Refining a nanobody against a DUF3806 domain-containing protein

The target is a DUF3806 domain-containing protein from the Telluria group of bacteria, and the sequence used here may be just one domain of it.

Target sequence: MHSPILMFQSTQFDIVQDEDKLTNPGIFGRSLADWVAKELPAHGYQALGEVIPEDFAWCVPVAAADCELYVACANAEEGWQIYVFADCGLMARLIGRDPRAETVAGLYSAVRAILESAPGIQDLHTE

The site combines strand residues, including E54, Y70, Q81, Y83 and F85, with loop residues such as H2, I5, F56, E68, E77 and the stretch from D87 to A92.

The binder is a nanobody of 119 residues, and at the outset it cannot be placed reliably on the target.

Starting nanobody: EVQLLESGGGLVQPGGSLRLSCAASGRIDNVIATAWFRQAPGKERELVSEISFRGNTYYADSVKGRFTISRDNSKNTLYLQMNSLKPEDTAVYYCNALIVSGGRFLDYWGQGTLVTVSS

Predicted starting complex, target first:
Amino acid sequence: MHSPILMFQSTQFDIVQDEDKLTNPGIFGRSLADWVAKELPAHGYQALGEVIPEDFAWCVPVAAADCELYVACANAEEGWQIYVFADCGLMARLIGRDPRAETVAGLYSAVRAILESAPGIQDLHTE
Amino acid sequence: EVQLLESGGGLVQPGGSLRLSCAASGRIDNVIATAWFRQAPGKERELVSEISFRGNTYYADSVKGRFTISRDNSKNTLYLQMNSLKPEDTAVYYCNALIVSGGRFLDYWGQGTLVTVSS
């Protein structure tokens, strides 16, 4: 389960040395993920710890009642991309519903609001 | 160009077991999750089971405790072990991989394998 991909341009997110040794080569986004993690509390969400490198993105793990939520941050062909996805294996079973759709939509709205209100974010759109 | 191919379907009596396999024709990078879907005659395709990039699993309520999803990354193969099969499990089973590439979500689908559970 995942959100739409938010695409945008910004010059404020630097590449951290060797960060793509922890992702697939050429996948960057640590600075963007750190920034998102810092902005989330103003919108009612809490990062669970440091951002996590994955093959496809730098991920912000986010506290939720029923599942593991992530804000995935990566470079696009031009600029940056962000999307939200849920990993709700055993937790989905425990609640008897798949909470991923509802929980993903809430976090996606918060991330979109962060991007819409932040200076230096240009050409924000979805694919 | 990666292709997914399912195998292991067939005819089985109620209470029987089958193991489905899904092989990829090449390496698939940036996989967020792999899954099994099924479509019974006259019904919409439904998610049966999913295994995420972290190894977390999901099962539809109708298959919990009977089916087990697994993945062998060294063979690039997804499995579905189906035990205690019921006539209601009769469907075409599809393998799916969700990836992120070029700033987009892409679903790769197999052609499907038929499972028939009948006396």

Residues are numbered sequentially along each chain, not by an antibody scheme. All structures and outcomes here are computed, and none has been confirmed by experiment. Each step makes substitutions in the nanobody and compares the result with the working design, the best one so far.

Step 1. The predicted effect of R54K/G102S on binding, judged against the starting nanobody, is a large improvement. The binder now settles into a defined position. In CDR2, K54 forms a salt bridge with the target's E68 and a hydrogen bond to its Y70. In CDR3, S102 rests against target A76 and E77 and hydrogen-bonds to the E77 backbone. Lysine suits an acidic neighbour, and serine adds a hydroxyl that glycine lacks, but arriving together, neither can take the credit alone. Both enter the working design.

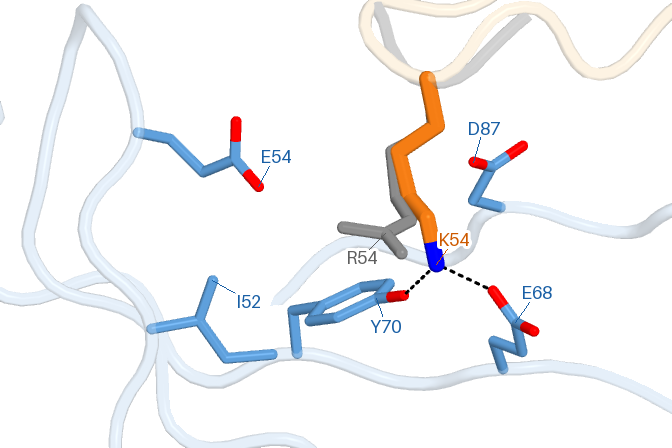
R54K near target E54, E68, Y70 and D87, with the old side chain in gray, the new one in orange and target residues in blue. Throughout, dashed lines are the polar contacts of just the one model drawn; the text follows the consensus of the predictions, so the two can differ.

Step 2. With S52Y, the modelled association with the target is on par with the working design. S52, in CDR2, hydrogen-bonds to the target's D87, whereas tyrosine leans against that aspartate without making the bond. The added contact may offset what is lost. With no gain, the serine stays.

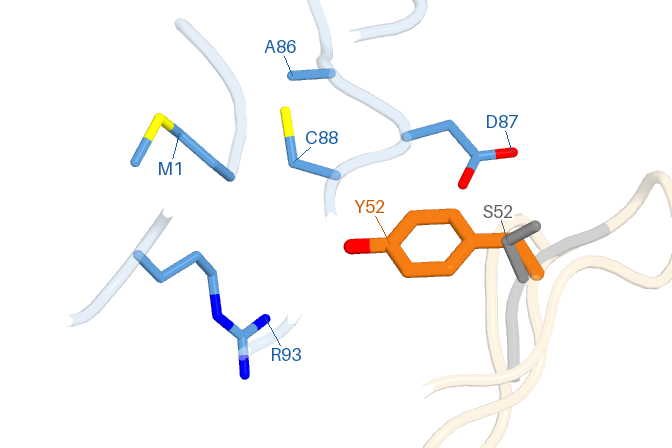
S52Y with target A86, D87, C88 and R93.

Step 3. What N56Y produces is weaker predicted binding. The binder's N56, also in CDR2, both touches target D87 and hydrogen-bonds to it. Tyrosine keeps the touch but bonds to target E68 instead. The trade suggests that a compact amide directed at D87 serves this acidic patch better than a long ring reaching toward E68. N56 is retained.

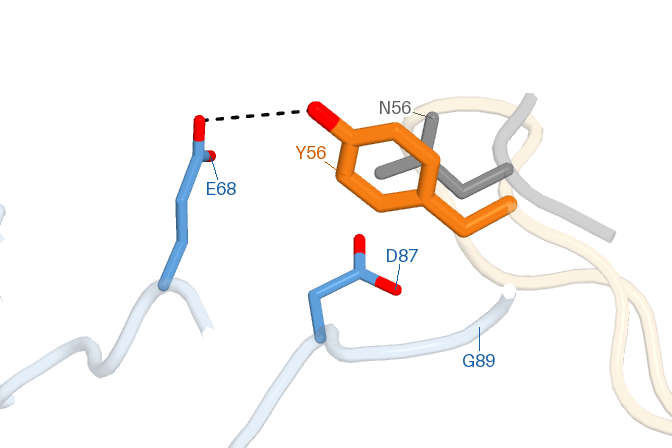
N56Y with target E68, D87 and G89.

Step 4. With S52F, computed affinity falls far below that of the working design, and the substitution is dropped. Like tyrosine in step 2, phenylalanine lies against target D87 and gives up the serine's hydrogen bond. A wholly nonpolar ring may be a poorer neighbour for a carboxylate than one bearing a hydroxyl, but the contacts themselves do not explain why the two rings fare so differently.

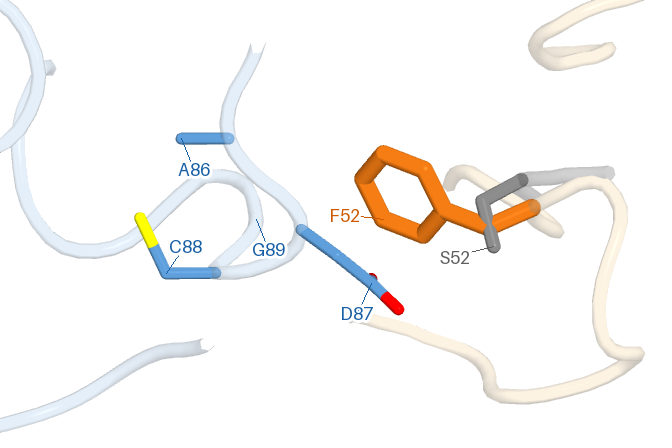
S52F with target A86, D87, C88 and G89.

Step 5. L98F leaves predicted binding about as it is. L98, in CDR3, only grazes the target's H2, while phenylalanine sits more fully against that histidine. A closer fit to H2 alone seems to buy little, so the working design keeps leucine.

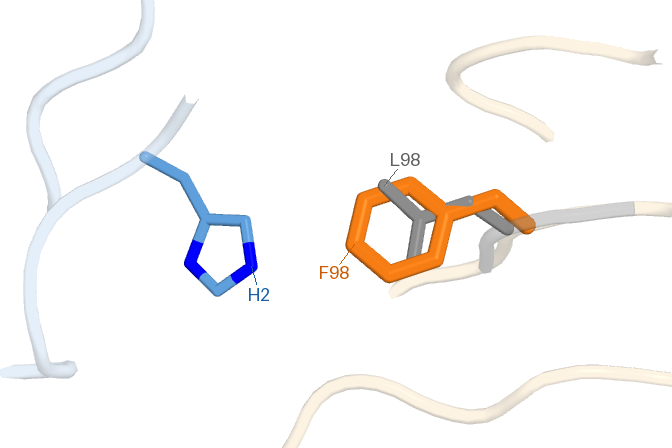
L98F beside target H2.

Step 6. If the binder is given S52T/F105V, it will likely bind the target far worse. The complex no longer takes a dependable shape. In the working design, S52 bonds to target D87, and F105 of CDR3 nestles against target H2, I5 and Y83. Threonine retains a hydroxyl but adds a branch, and valine has much less surface than an aromatic ring. Either change could be responsible, and neither is kept.

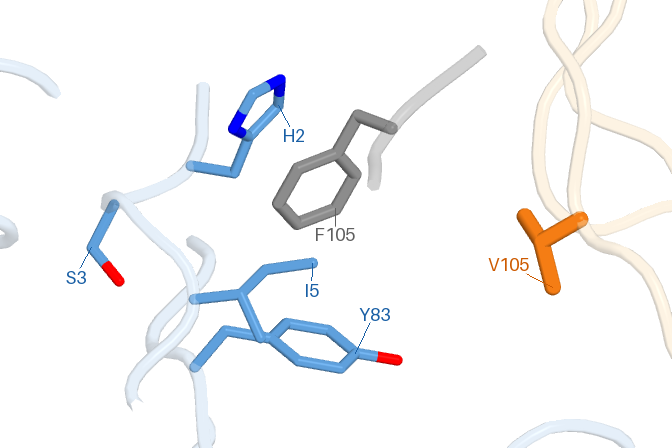
F105V, with the variant laid onto the earlier design's pose, beside target H2, S3, I5 and Y83.

Step 7. The computed effect of N30D/Y58F is a large reduction in binding, and the pair is set aside. Again the binder's placement becomes uncertain. N30, in CDR1, had hydrogen-bonded to target N24 and lain against target F56, while Y58, in CDR2, had no consistent partner. Aspartate replaces an amide that can donate hydrogen bonds with a negative charge, plausibly a poor match for a site rich in acids. Still, the loss of the Y58 hydroxyl cannot be ruled out as a cause.

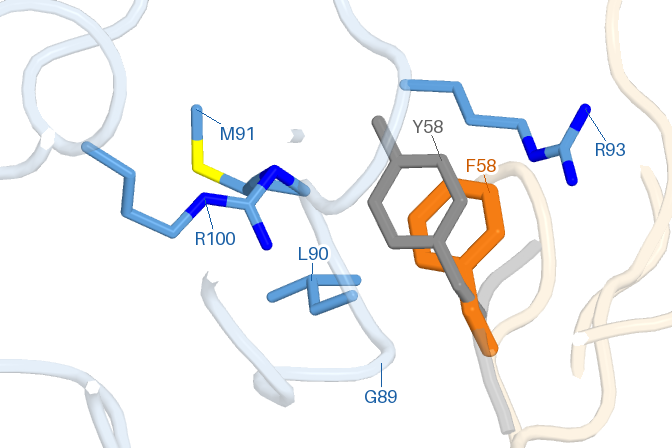
Y58F with target G89, L90, M91, R93 and R100.

Step 8. For the binder carrying Y58R, the predicted association roughly matches that of the working design. Arginine reaches the target's C88, where tyrosine made no lasting contact, but it forms no salt bridge. The position appears to tolerate a very different side chain without profiting from it. Y58 remains.

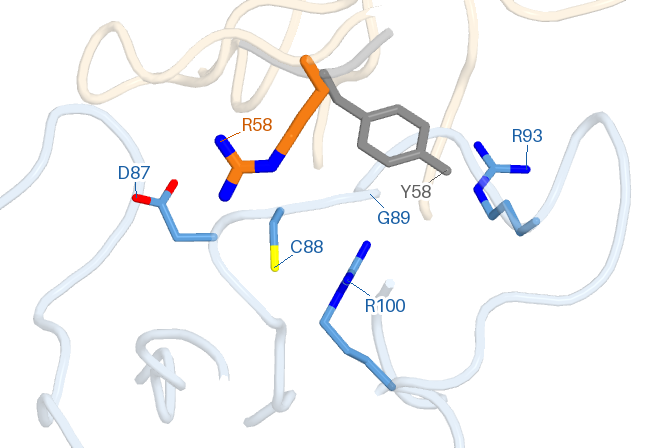
Y58R with target D87, C88, G89, R93 and R100.

Step 9. S52R/R104I produces much weaker binding in the model. R52 replaces the serine's hydrogen bond with a salt bridge to target D87, rests against that residue and bonds to the backbone of target A86. In CDR3, R104 had only brushed target I5, and isoleucine there meets target E127 instead. These contacts look attractive and do not account for the loss, although exchanging a positive side chain for a hydrocarbon near a glutamate may contribute. Both substitutions are discarded.

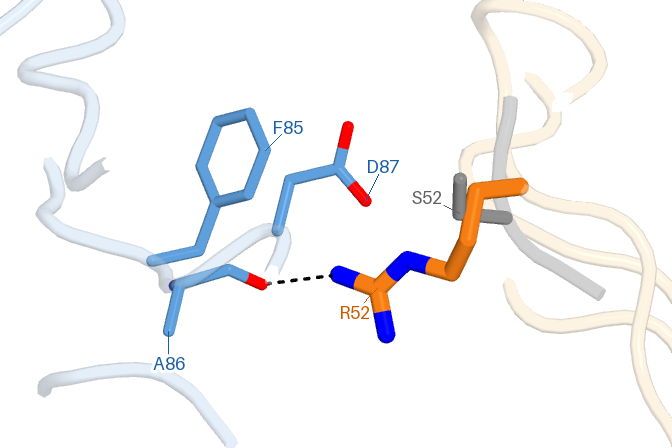
S52R with target F85, A86 and D87.

Step 10. With F53N/R104I, predicted affinity drops steeply relative to the working design, and no reliable arrangement of the complex remains. F53, in CDR2, had spread across target E54, F56, Y70, F85 and D87, while R104 merely skimmed target I5. A small polar asparagine is unlikely to replace a ring in such aromatic surroundings. However, R104I also appeared in step 9, so the blame cannot be assigned from this pair. The working design is unchanged.

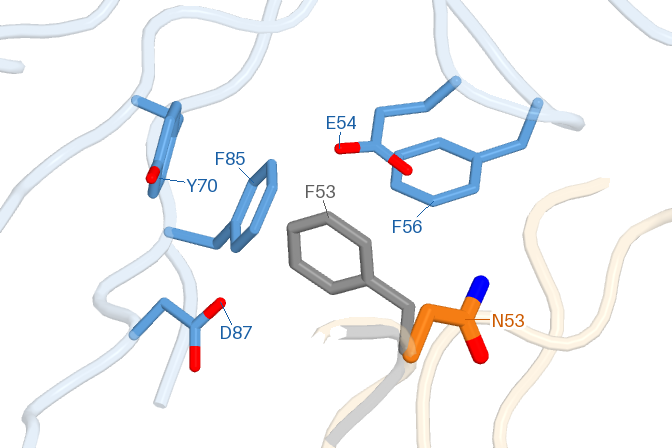
F53N with target E54, F56, Y70, F85 and D87.

Step 11. F53L is predicted to weaken binding greatly. Leucine holds on to the target's F56 but loses E54, Y70, F85 and D87. This substitution isolates position 53 and shows that being hydrophobic is not enough there. The broad, flat face of phenylalanine probably spans the patch in a way that a shorter, branched chain cannot. F53 stays.

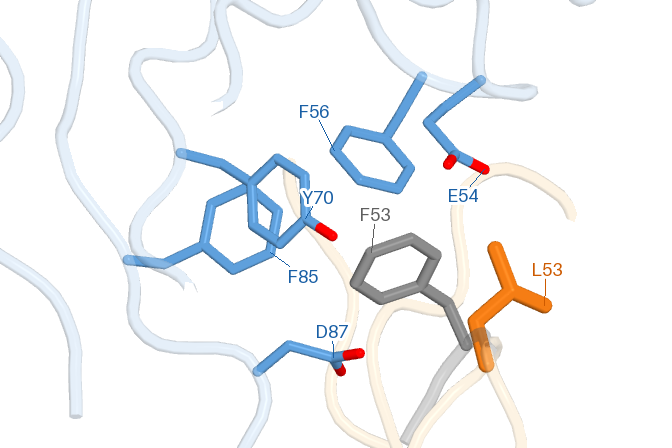
F53L with target E54, F56, Y70, F85 and D87.

Step 12. Given S52G, the binder is expected to bind far worse. Removing the side chain removes the hydrogen bond to target D87, and the binder no longer has a well-defined position. Step 2 shows that this bond can be spared when tyrosine takes its place. Glycine, though, offers no contact in return and may also loosen CDR2. Serine is kept.

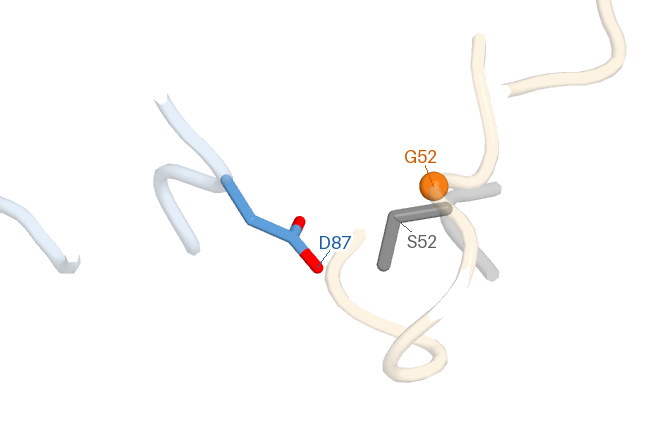
S52G beside target D87.

Step 13. The modelled effect of S52R alone is a reduction in binding, so it is not adopted. Arginine again exchanges the serine's hydrogen bond for a salt bridge with target D87 and a bond to the target's A86 backbone. Here it also comes close to the target's R100, and repulsion between the like charges may outweigh those gains. The loss is smaller than in step 9, which suggests that R104I added a cost of its own.

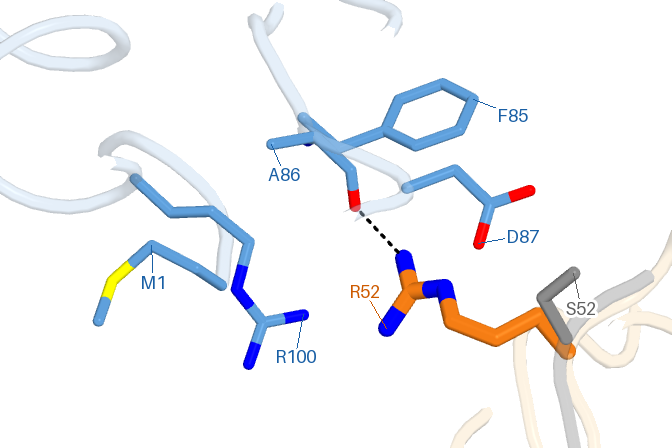
S52R with target M1, F85, A86, D87 and R100.

Step 14. With V31L/F105Y, association is predicted to be less favorable than for the working design. At position 31 in CDR1, leucine makes only the same glancing contact with target F56 as valine. Y105 preserves the ring's contacts with target H2, I5 and Y83, and also touches target S3 and bonds to its backbone. Elsewhere, however, the binder's V100 loses contact with target F56. That shift may cancel the local gain, though it cannot be traced to either substitution. Neither is carried forward.

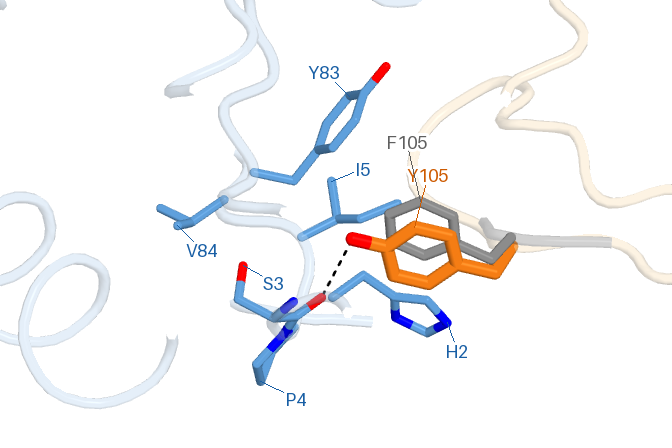
F105Y with target H2, S3, P4, I5, Y83 and V84.

Step 15. S101G raises computed affinity above that of the working design. S101, in CDR3, had only faint contact with target I5 and Q81, whereas G101 hydrogen-bonds to Q81 through its backbone. Glycine allows backbone angles that other residues resist, which may let the loop turn its main chain toward the glutamine. S101G joins R54K/G102S in the working design.

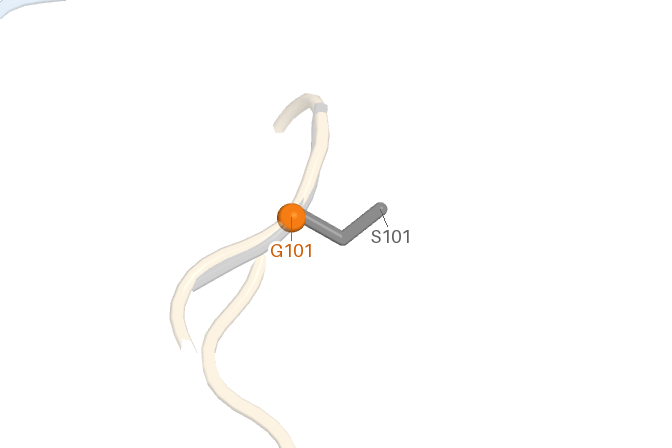
S101G, with no target residue close enough to be drawn.

Step 16. What F53L/L98Q produces is much weaker predicted binding, and the pair is rejected. Q98 turns leucine's light touch on target H2 into a hydrogen bond. L53 meets target E54 and F56 but misses Y70, F85 and D87. The binder's K54 also shifts: its salt bridge moves from target E68 to target E54, and it lies against Y70 without bonding to it. Since F53L alone was very costly in step 11, it is the likely cause, and the worth of L98Q remains unknown.

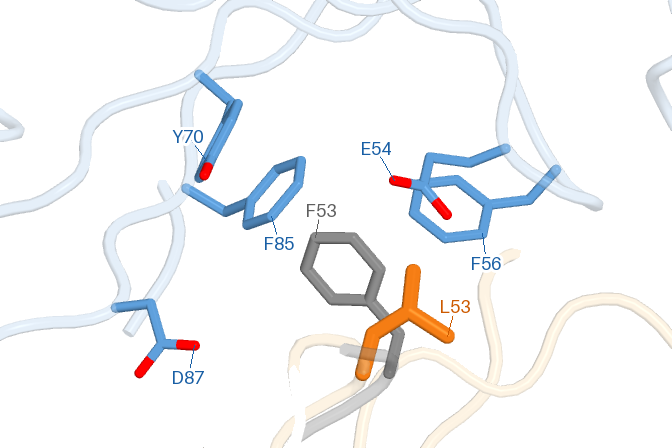
F53L with target E54, F56, Y70, F85 and D87.

Step 17. L98M strengthens binding in the model. Where leucine just reached the target's H2, methionine fits against H2, L90 and M91. Phenylalanine in step 5 engaged only the histidine and gained nothing, so the benefit probably comes from a flexible, unbranched chain extending to the hydrophobic L90 and M91. L98M enters the working design.

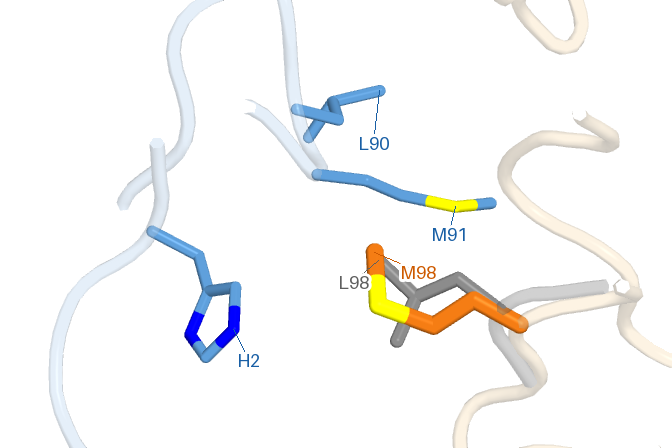
L98M with target H2, L90 and M91.

Step 18. If the binder is given R104M, it will likely bind the target worse. Arginine and methionine both make only marginal contact with target I5, so direct contacts do not explain the result. A positive charge may help at a distance against this acidic target, which would also fit the apparent cost of R104I. R104 is retained.

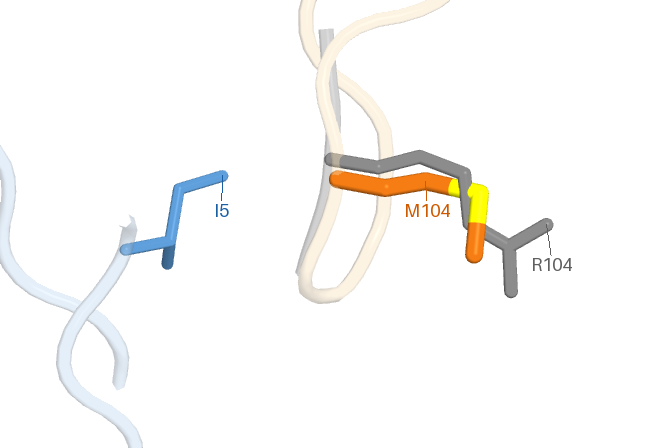
R104M beside target I5.

The best design overall is the one from step 17, carrying R54K/L98M/S101G/G102S. It is predicted to bind far better than the starting nanobody, and its interface is modelled with confidence.

Final nanobody: EVQLLESGGGLVQPGGSLRLSCAASGRIDNVIATAWFRQAPGKERELVSEISFKGNTYYADSVKGRFTISRDNSKNTLYLQMNSLKPEDTAVYYCNAMIVGSGRFLDYWGQGTLVTVSS

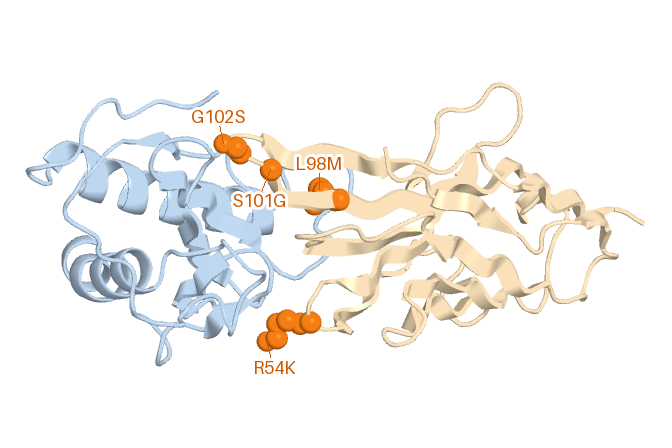
The whole final complex, with the target in pale blue, the binder in pale orange and the side chains that differ from the start as orange spheres.

For this target, the predictions favor hydrophobic contact bordered by well-placed polar groups. The clearest preference is for an aromatic ring at binder position 53, which in the final design covers target E54, F56, F85 and D87. The target's L90 and M91 suit a flexible nonpolar chain such as methionine at binder position 98. The binder's I32, A33, A35 and F37 also line that patch, though they were never varied. On the CDR3 side, the binder's V100 meets target Y83, and its F105 meets target H2, I5 and Y83, although the ring's importance was not tested alone.

Around target E68 and D87, the predictions favor lysine at binder position 54 and the small hydrogen-bond donors S52 and N56, with tyrosine tolerated at 52. In CDR3, they favor glycine at 101 for a backbone bond to target Q81, serine at 102 against the target's E77 backbone, and arginine kept at 104. The evidence for K54 and S102 comes only from the pair. In CDR1, N30 bonds to target N24 and is safest left alone.

The changes to avoid, by the same predictions, are a smaller side chain at binder position 53, glycine, phenylalanine or arginine at 52, tyrosine at 56, and a nonpolar replacement at 104. A new salt bridge or hydrogen bond is not in itself a predicted gain, so weigh each against the contacts it displaces and the charges nearby.